Designing a nanobody against a Ramlibacter response regulator

How do you bind a surface where greasy side chains sit right beside charged ones? That is the problem posed by this site on a response regulator from Ramlibacter. A helix offers isoleucine, leucine and phenylalanines, with aspartates and a lysine close by. Covering the nonpolar groups is generally favorable, but taking water away from the charges has a cost.

Here is the target, which may be one domain of the full protein: MDTRVFVCEDADGIQFFIGDLLQTIGGLEVVGSASTEPDAKFWLLANQAEWEIAIVDLVLEQGSGLGVITAARETHPAGRVIVFSSYATPAIRSHCLSMGAEQVFAKTEATAFSAWLAAQVQGGGGG

And here is the starting nanobody: QVQLVESGGGLVQPGGSLRLSCVASGFTFDVLEMNWFRQAPGKEREFVAGVFSVINYTYYADSVKGRFTVSRDDAKNTVYLQMNSLKPEDTGVYYCKRRDIGSSSGLWGQGTQVTVSS

Computed backbone of the complex, before any changes:
Amino acid sequence: MDTRVFVCEDADGIQFFIGDLLQTIGGLEVVGSASTEPDAKFWLLANQAEWEIAIVDLVLEQGSGLGVITAARETHPAGRVIVFSSYATPAIRSHCLSMGAEQVFAKTEATAFSAWLAAQVQGGGGG
Amino acid sequence: QVQLVESGGGLVQPGGSLRLSCVASGFTFDVLEMNWFRQAPGKEREFVAGVFSVINYTYYADSVKGRFTVSRDDAKNTVYLQMNSLKPEDTGVYYCKRRDIGSSSGLWGQGTQVTVSS
Repeated sequence: MDTRVFVCEDADGIQFFIGDLLQTIGGLEVVGSASTEPDAKFWLLANQAEWEIAIVDLVLEQGSGLGVITAARETHPAGRVIVFSSYATPAIRSHCLSMGAEQVFAKTEATAFSAWLAAQVQGGGGG
Repeated sequence: QVQLVESGGGLVQPGGSLRLSCVASGFTFDVLEMNWFRQAPGKEREFVAGVFSVINYTYYADSVKGRFTVSRDDAKNTVYLQMNSLKPEDTGVYYCKRRDIGSSSGLWGQGTQVTVSS
């Protein structure tokens, strides 16, 4: 069963990048997306147990990704929130982590972002 | 002064090919992504293809997968869109859009017309 991913990002190109990346990795499926904080909050409230990973950009045309992190944690505490943002100073990273984000990636850290996502679906059936 | 200039559009028969170019000049920051969009008359602008430059990753709208290819020449600050097996549905004005590292917004070029008609 694919891991269900919610994406909050306002740039069409980056939404397509994330969608294509998840499909290329495999085992991950976008089940919802939003481009504004209000739309993200609405989706999260309506779909509380329907996602495992939320990918959140901090800078949105309308609202803030910080509010989306809070909403995701409040509506679905078992969900895992990661940040993929154009702007990730050490202070911003610390703040996002304190709000309950599990990981914070700058968009310049796309290699680490991709590797982290791949690791989430390659569980240890090793031997 | 920052500038994006598209070129290479024109009139072509169905099944034909075109190669679009988008030349960037005047930018002082490194590129995060370059995307191609298109707009048919009376319709909304739609995503066609892009490259996420940090990891040189290309991606495509379903309607163009297998027919279009994005490539880039960093020495010329140019991104290309190779369009093969063109269909009348591909008709429209093609725009490139550039977003730089550290920027929350992008810059659009002026567009180049592609017309696929017999």

Every structure and outcome we discuss comes from computational prediction, and none has been measured. Residues are numbered sequentially along each chain, without an antibody numbering scheme.

At the start, the binder's CDR2 lays Phe52, Ile55, Tyr57 and Tyr59 around the target's Phe17, while CDR1 reaches the target's Ile14 and Lys107, and CDR3 its Thr108. A script chooses the mutations, and each candidate is built on the best design so far, which we call the baseline.

1. If we mutate phenylalanine 29 to serine in CDR1, the binder is predicted to bind more strongly. Neither side chain keeps a steady contact with the target, so the contacts don't explain the gain. An effect on the loop's shape is one possibility. Ser29 enters the baseline.

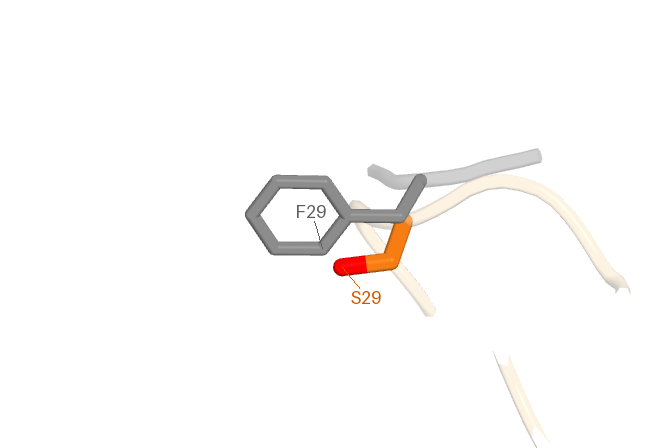
Phenylalanine 29 to serine, with no target residue near enough to draw; close-ups show the old side chain in gray, the new one in orange and any target residues in blue. In every panel, a dashed line is a polar contact in that particular model; the description keeps to bonds found in a majority of the models.

2. The serine 104 to proline candidate, in CDR3, is compared with the baseline, and its predicted binding is worse. Serine grazes the target's Val59, and proline grazes Tyr87 instead. Elsewhere, the binder's Glu33 and Tyr59 lose their hydrogen bonds to the target's backbone at Ile14 and Gly13. Proline restricts a loop's shape, which may shift how the binder sits. We keep serine.

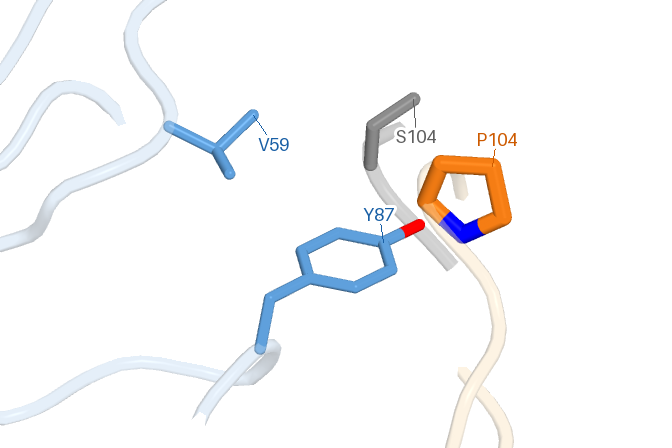
Serine 104 to proline, with the target's Val59 and Tyr87.

3. For predicted binding, combining isoleucine 55 to valine, tyrosine 59 to valine and isoleucine 101 to leucine is very harmful. In CDR2, Val55 keeps the target's Ala110 but no longer reaches Phe17 or Thr111. Val59 still lies against Phe16 and Phe17, but gives up tyrosine's packing with Asp20 and its hydrogen bond to the Gly13 backbone. In CDR3, Leu101 leaves the target's Thr108 and only brushes Ser86. Thinner packing is a plausible cause, though we can't apportion the blame, and none of these mutations is kept.

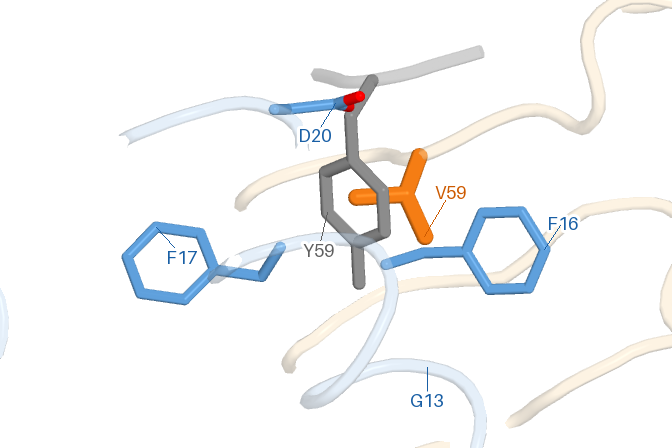
Tyrosine 59 to valine, with the target's Gly13, Phe16, Phe17 and Asp20.

4. If we change isoleucine 101 to phenylalanine, the binder is expected to bind far less strongly. The ring keeps this CDR3 position against the target's Thr108 and adds Lys107, while the binder's Ile55 slips off the target's Thr111. Those modest changes don't readily explain so large a drop, but notice that an added contact need not mean a better design. The baseline stands.

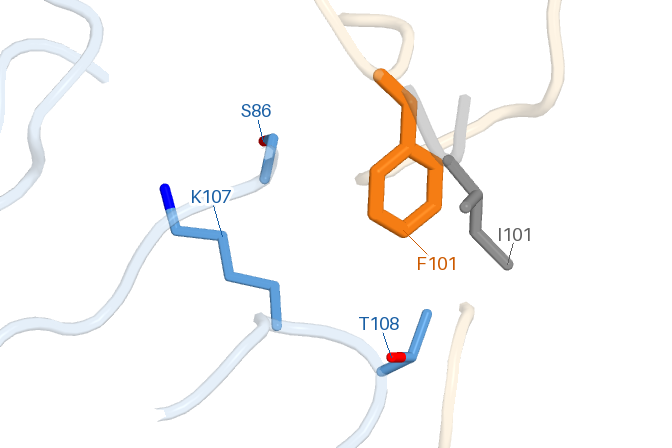
Isoleucine 101 to phenylalanine, with the target's Ser86, Lys107 and Thr108.

5. Set against the baseline, the tyrosine 59 to methionine candidate is computed to bind far worse. Like valine, methionine touches the target's Gly13, Phe16 and Phe17, but misses Asp20 and has no hydroxyl to offer the Gly13 backbone. A new salt bridge from the binder's Arg99 to the target's Asp10 doesn't rescue it. We can infer that being nonpolar is not enough here, and that tyrosine's ring, its hydroxyl or both matter. Tyr59 stays.

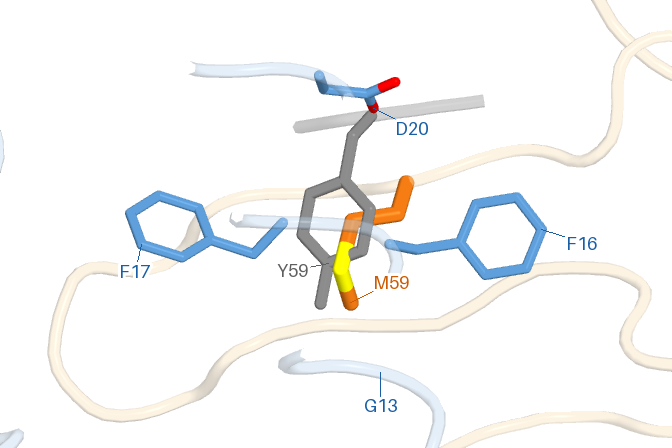
Tyrosine 59 to methionine, with the target's Gly13, Phe16, Phe17 and Asp20.

6. For modelled binding, glutamate 33 to arginine in CDR1 does a great deal of harm. Glutamate rests on the target's Gly13 and Ile14 and hydrogen bonds to the Ile14 backbone. Arginine still touches Ile14 and forms salt bridges with Asp10 and Asp12, which sounds attractive. But the backbone bond goes, as does the one from the binder's Tyr59 to Gly13. Perhaps the new charge pairs can't repay a poorer fit at the start of the helix. We discard the mutation.

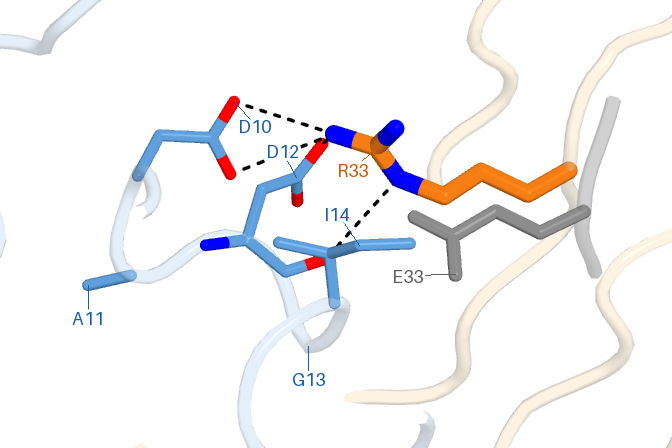
Glutamate 33 to arginine, with the target's stretch from Asp10 to Ile14.

7. If we mutate lysine 97 to leucine, at the base of CDR3, the prediction is stronger binding. Neither residue contacts the target steadily at this stage, and the binder's Glu33 even loses its hydrogen bond to the target's Ile14. Leucine may settle the loop's base better than a charge does, but the contacts give no direct explanation. Leu97 joins Ser29 in the baseline.

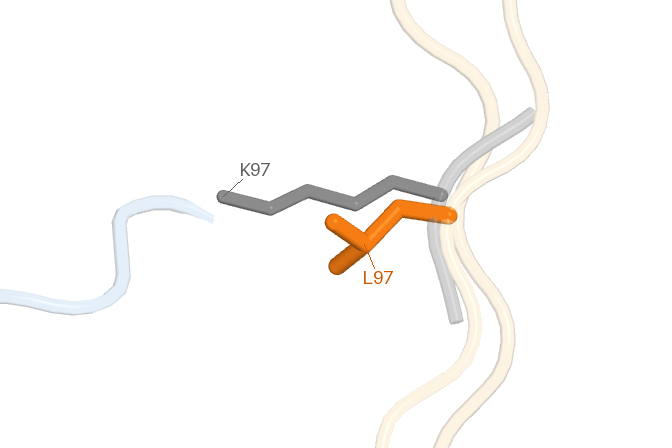
Lysine 97 to leucine, with no target residue close enough to show.

8. The candidate combining glutamate 33 to isoleucine, serine 53 to valine and isoleucine 101 to phenylalanine is weighed against the baseline, and its predicted binding is better. Ile33 covers the target's Gly13 and Ile14 as glutamate does, without bringing a negative charge near Asp10 and Asp12. Position 53, in CDR2, has no steady contact before or after, and Phe101 keeps the target's Thr108 while adding Ser86. Nearby, the binder's Leu32 gains packing with Ile14, its Phe37 with Phe16, and its Asn35 bonds to the Asp12 backbone, although its Tyr57 loses bonds to the helix backbone. Remember that Phe101 alone fares badly on an earlier baseline, so its effect seems to depend on its company. We can't credit any one mutation, and all three are carried forward.

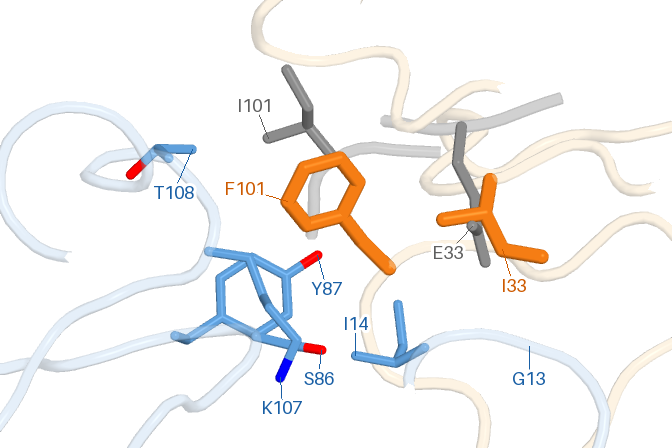
Glutamate 33 to isoleucine and isoleucine 101 to phenylalanine, with the target's Gly13, Ile14, Ser86, Tyr87, Lys107 and Thr108.

9. For predicted binding, tyrosine 57 to phenylalanine in CDR2 is severely damaging. Tyrosine lays its ring against the target's Phe17, Asp20 and Leu21, and hydrogen bonds to Asp20 and Thr24. The candidate can't be placed reliably on the target, so we have no new contacts to read. Since only a hydroxyl has been removed, those hydrogen bonds probably anchor the binder. We keep Tyr57.

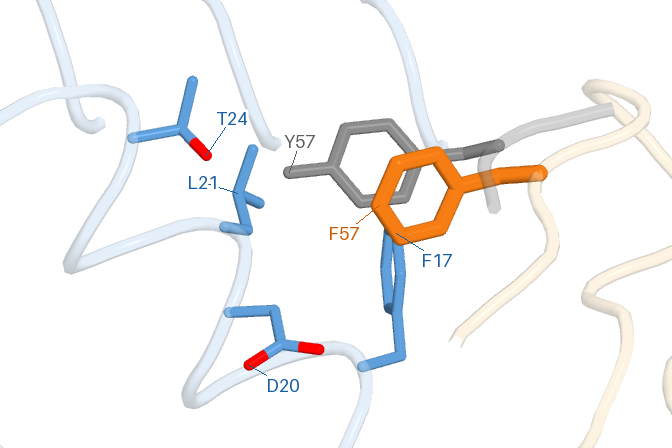
Tyrosine 57 to phenylalanine, with the target's Phe17, Asp20, Leu21 and Thr24.

10. If we change isoleucine 33 to histidine, tyrosine 57 to methionine and leucine 97 to asparagine together, binding is expected to be far weaker. Again the modelled arrangement is uncertain. More polar residues replace Ile33, which covers the target's Gly13 and Ile14, and Leu97, which by now leans on its Asp12. Methionine lacks both the ring and the hydroxyl of Tyr57. That loss might suffice, given the previous candidate, but it isn't isolated here. The baseline is unchanged.

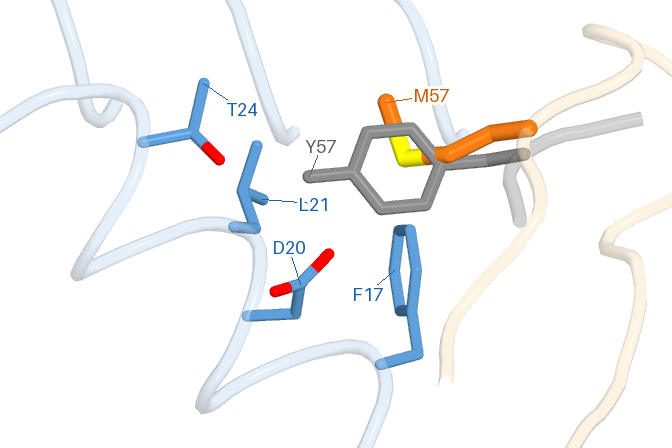
Tyrosine 57 to methionine, with the target's Phe17, Asp20, Leu21 and Thr24.

11. The leucine 32 to lysine candidate, in CDR1, comes out far worse than the baseline in computed binding. Leucine nestles against the target's Ile14 and Lys107, whereas with lysine no trustworthy complex emerges. A likely reason is that a positive charge suits neither a nonpolar neighbor nor another lysine. Leu32 remains.

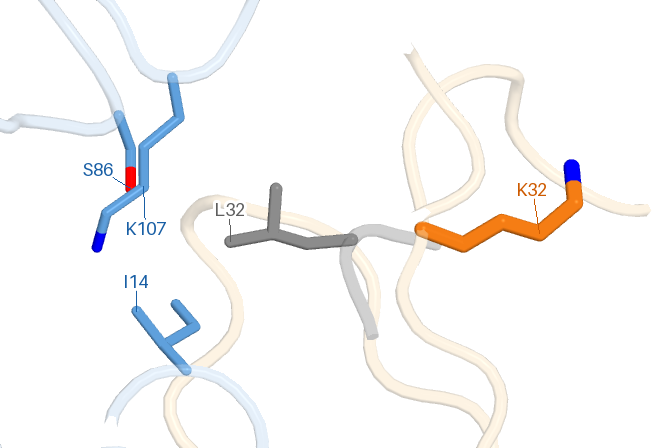
Leucine 32 to lysine, with the target's Ile14, Ser86 and Lys107.

12. For modelled binding, phenylalanine 101 to arginine is very costly. The ring sits against the target's Ser86 and Thr108, and the arginine candidate's placement is too uncertain to assign contacts. We might suspect repulsion from the target's nearby Lys107, or the cost of partly burying a charge. We stay with Phe101.

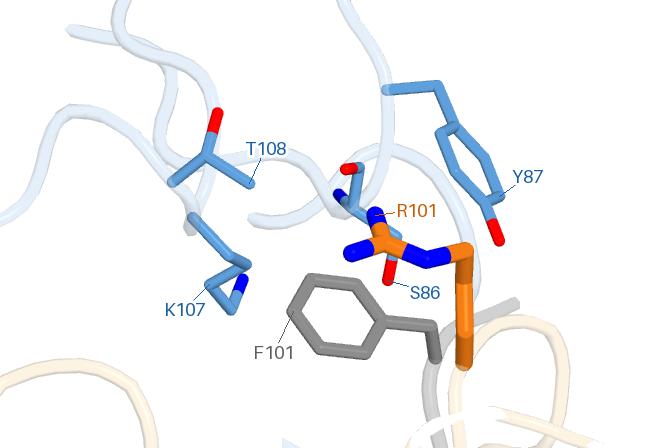
Phenylalanine 101 to arginine, laid onto the earlier design's pose, with the target's Ser86, Tyr87, Lys107 and Thr108.

13. If we mutate asparagine 35 to aspartate in CDR1, the binder is predicted to bind far less strongly. The hydrogen bond to the target's backbone moves from Asp12 to Gly13, and the binder's Ile33, Phe37 and Leu97 lose their packing with Gly13, Phe16 and Asp12, respectively. Gains elsewhere, including a salt bridge from the binder's Lys65 to Asp20, don't compensate. Aspartate lacks asparagine's amide donor and brings a negative charge to an acidic loop, and either could be the trouble. Asn35 is retained.

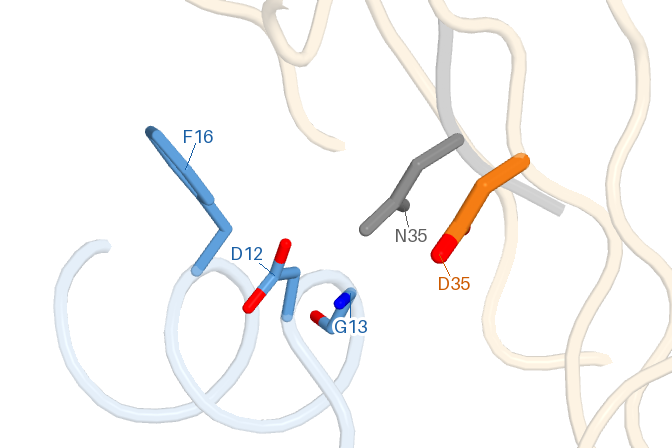
Asparagine 35 to aspartate, with the target's Asp12, Gly13 and Phe16.

14. The serine 103 to asparagine candidate, in CDR3, is compared with the baseline, and its predicted binding is about equivalent. Serine just skims the target's Val59, and asparagine has no lasting contact, so there seems little to lose at this edge. We keep serine.

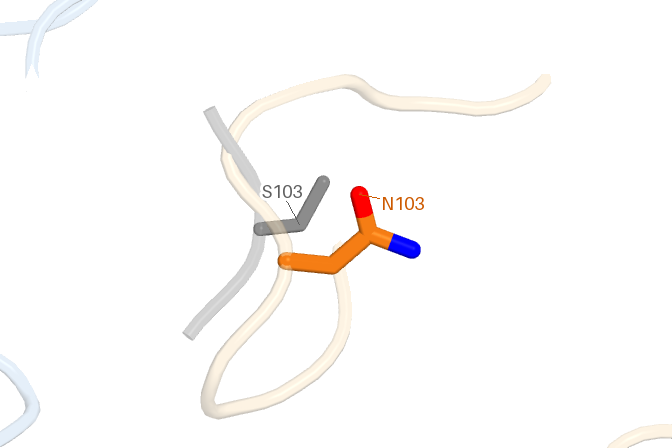
Serine 103 to asparagine, with no target residue near enough to draw.

15. For predicted binding, serine 104 to threonine makes little difference. Both residues lightly brush the target's Val59, Leu60 and Glu61, and the binder's Phe101 loses contact with Ser86 at no evident cost. Unlike proline, threonine keeps a hydroxyl and a backbone NH, which may be why CDR3 tolerates it. The baseline keeps Ser104.

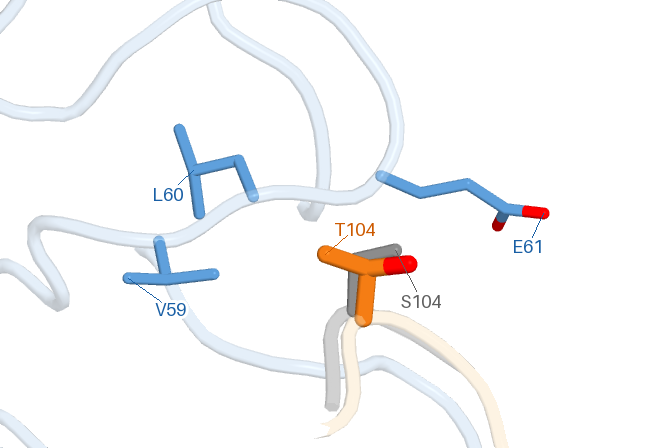
Serine 104 to threonine, with the target's Val59, Leu60 and Glu61.

The best design overall is candidate 8, which differs from the start by Ser29, Ile33, Val53, Leu97 and Phe101. It is predicted to bind far better than the starting nanobody, and its interface is modelled with confidence.

Here is its sequence: QVQLVESGGGLVQPGGSLRLSCVASGFTSDVLIMNWFRQAPGKEREFVAGVFVVINYTYYADSVKGRFTVSRDDAKNTVYLQMNSLKPEDTGVYYCLRRDFGSSSGLWGQGTQVTVSS

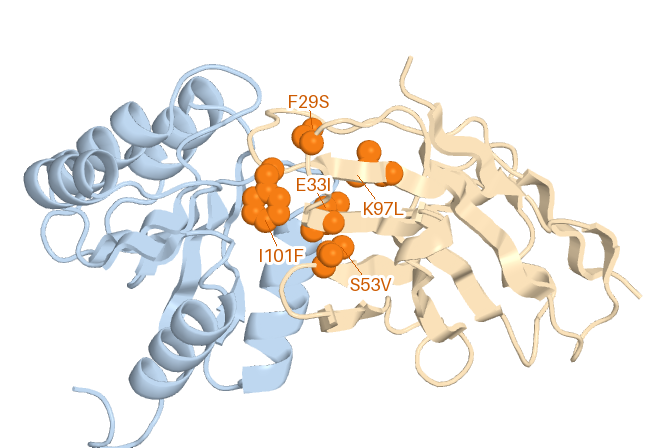
The whole final complex, with the target in pale blue, the binder in pale orange and the side chains that differ from the start as orange spheres.

So what does this target want? Along its helix, the predictions favor aromatic side chains, some with polar tips. The binder's Tyr57 covers the target's Phe17 and Leu21 while bonding to Asp20 and Thr24, and its Tyr59 spans Phe16, Phe17 and Asp20. The binder's Phe37, Phe47 and Phe52 add packing, though no candidate tests them.

Around the target's Ile14, the predictions favor nonpolar residues at binder positions 32 and 33. Beside its Asp12 they favor neutral ones, the binder's Asn35 and Leu97, while Arg99 pairs with the target's Asp10. Against the target's Thr108, the binder's Phe101 is favored only as part of a combination. Binder positions 103 and 104, at the rim, tolerate conservative polar changes.

The predictions argue against replacing either of those tyrosines, putting proline at binder position 104, adding a negative charge at 35, or placing a positive one at 32, 33 or 101. They favor preserving close packing and well placed hydrogen bonds over trading them for a new salt bridge.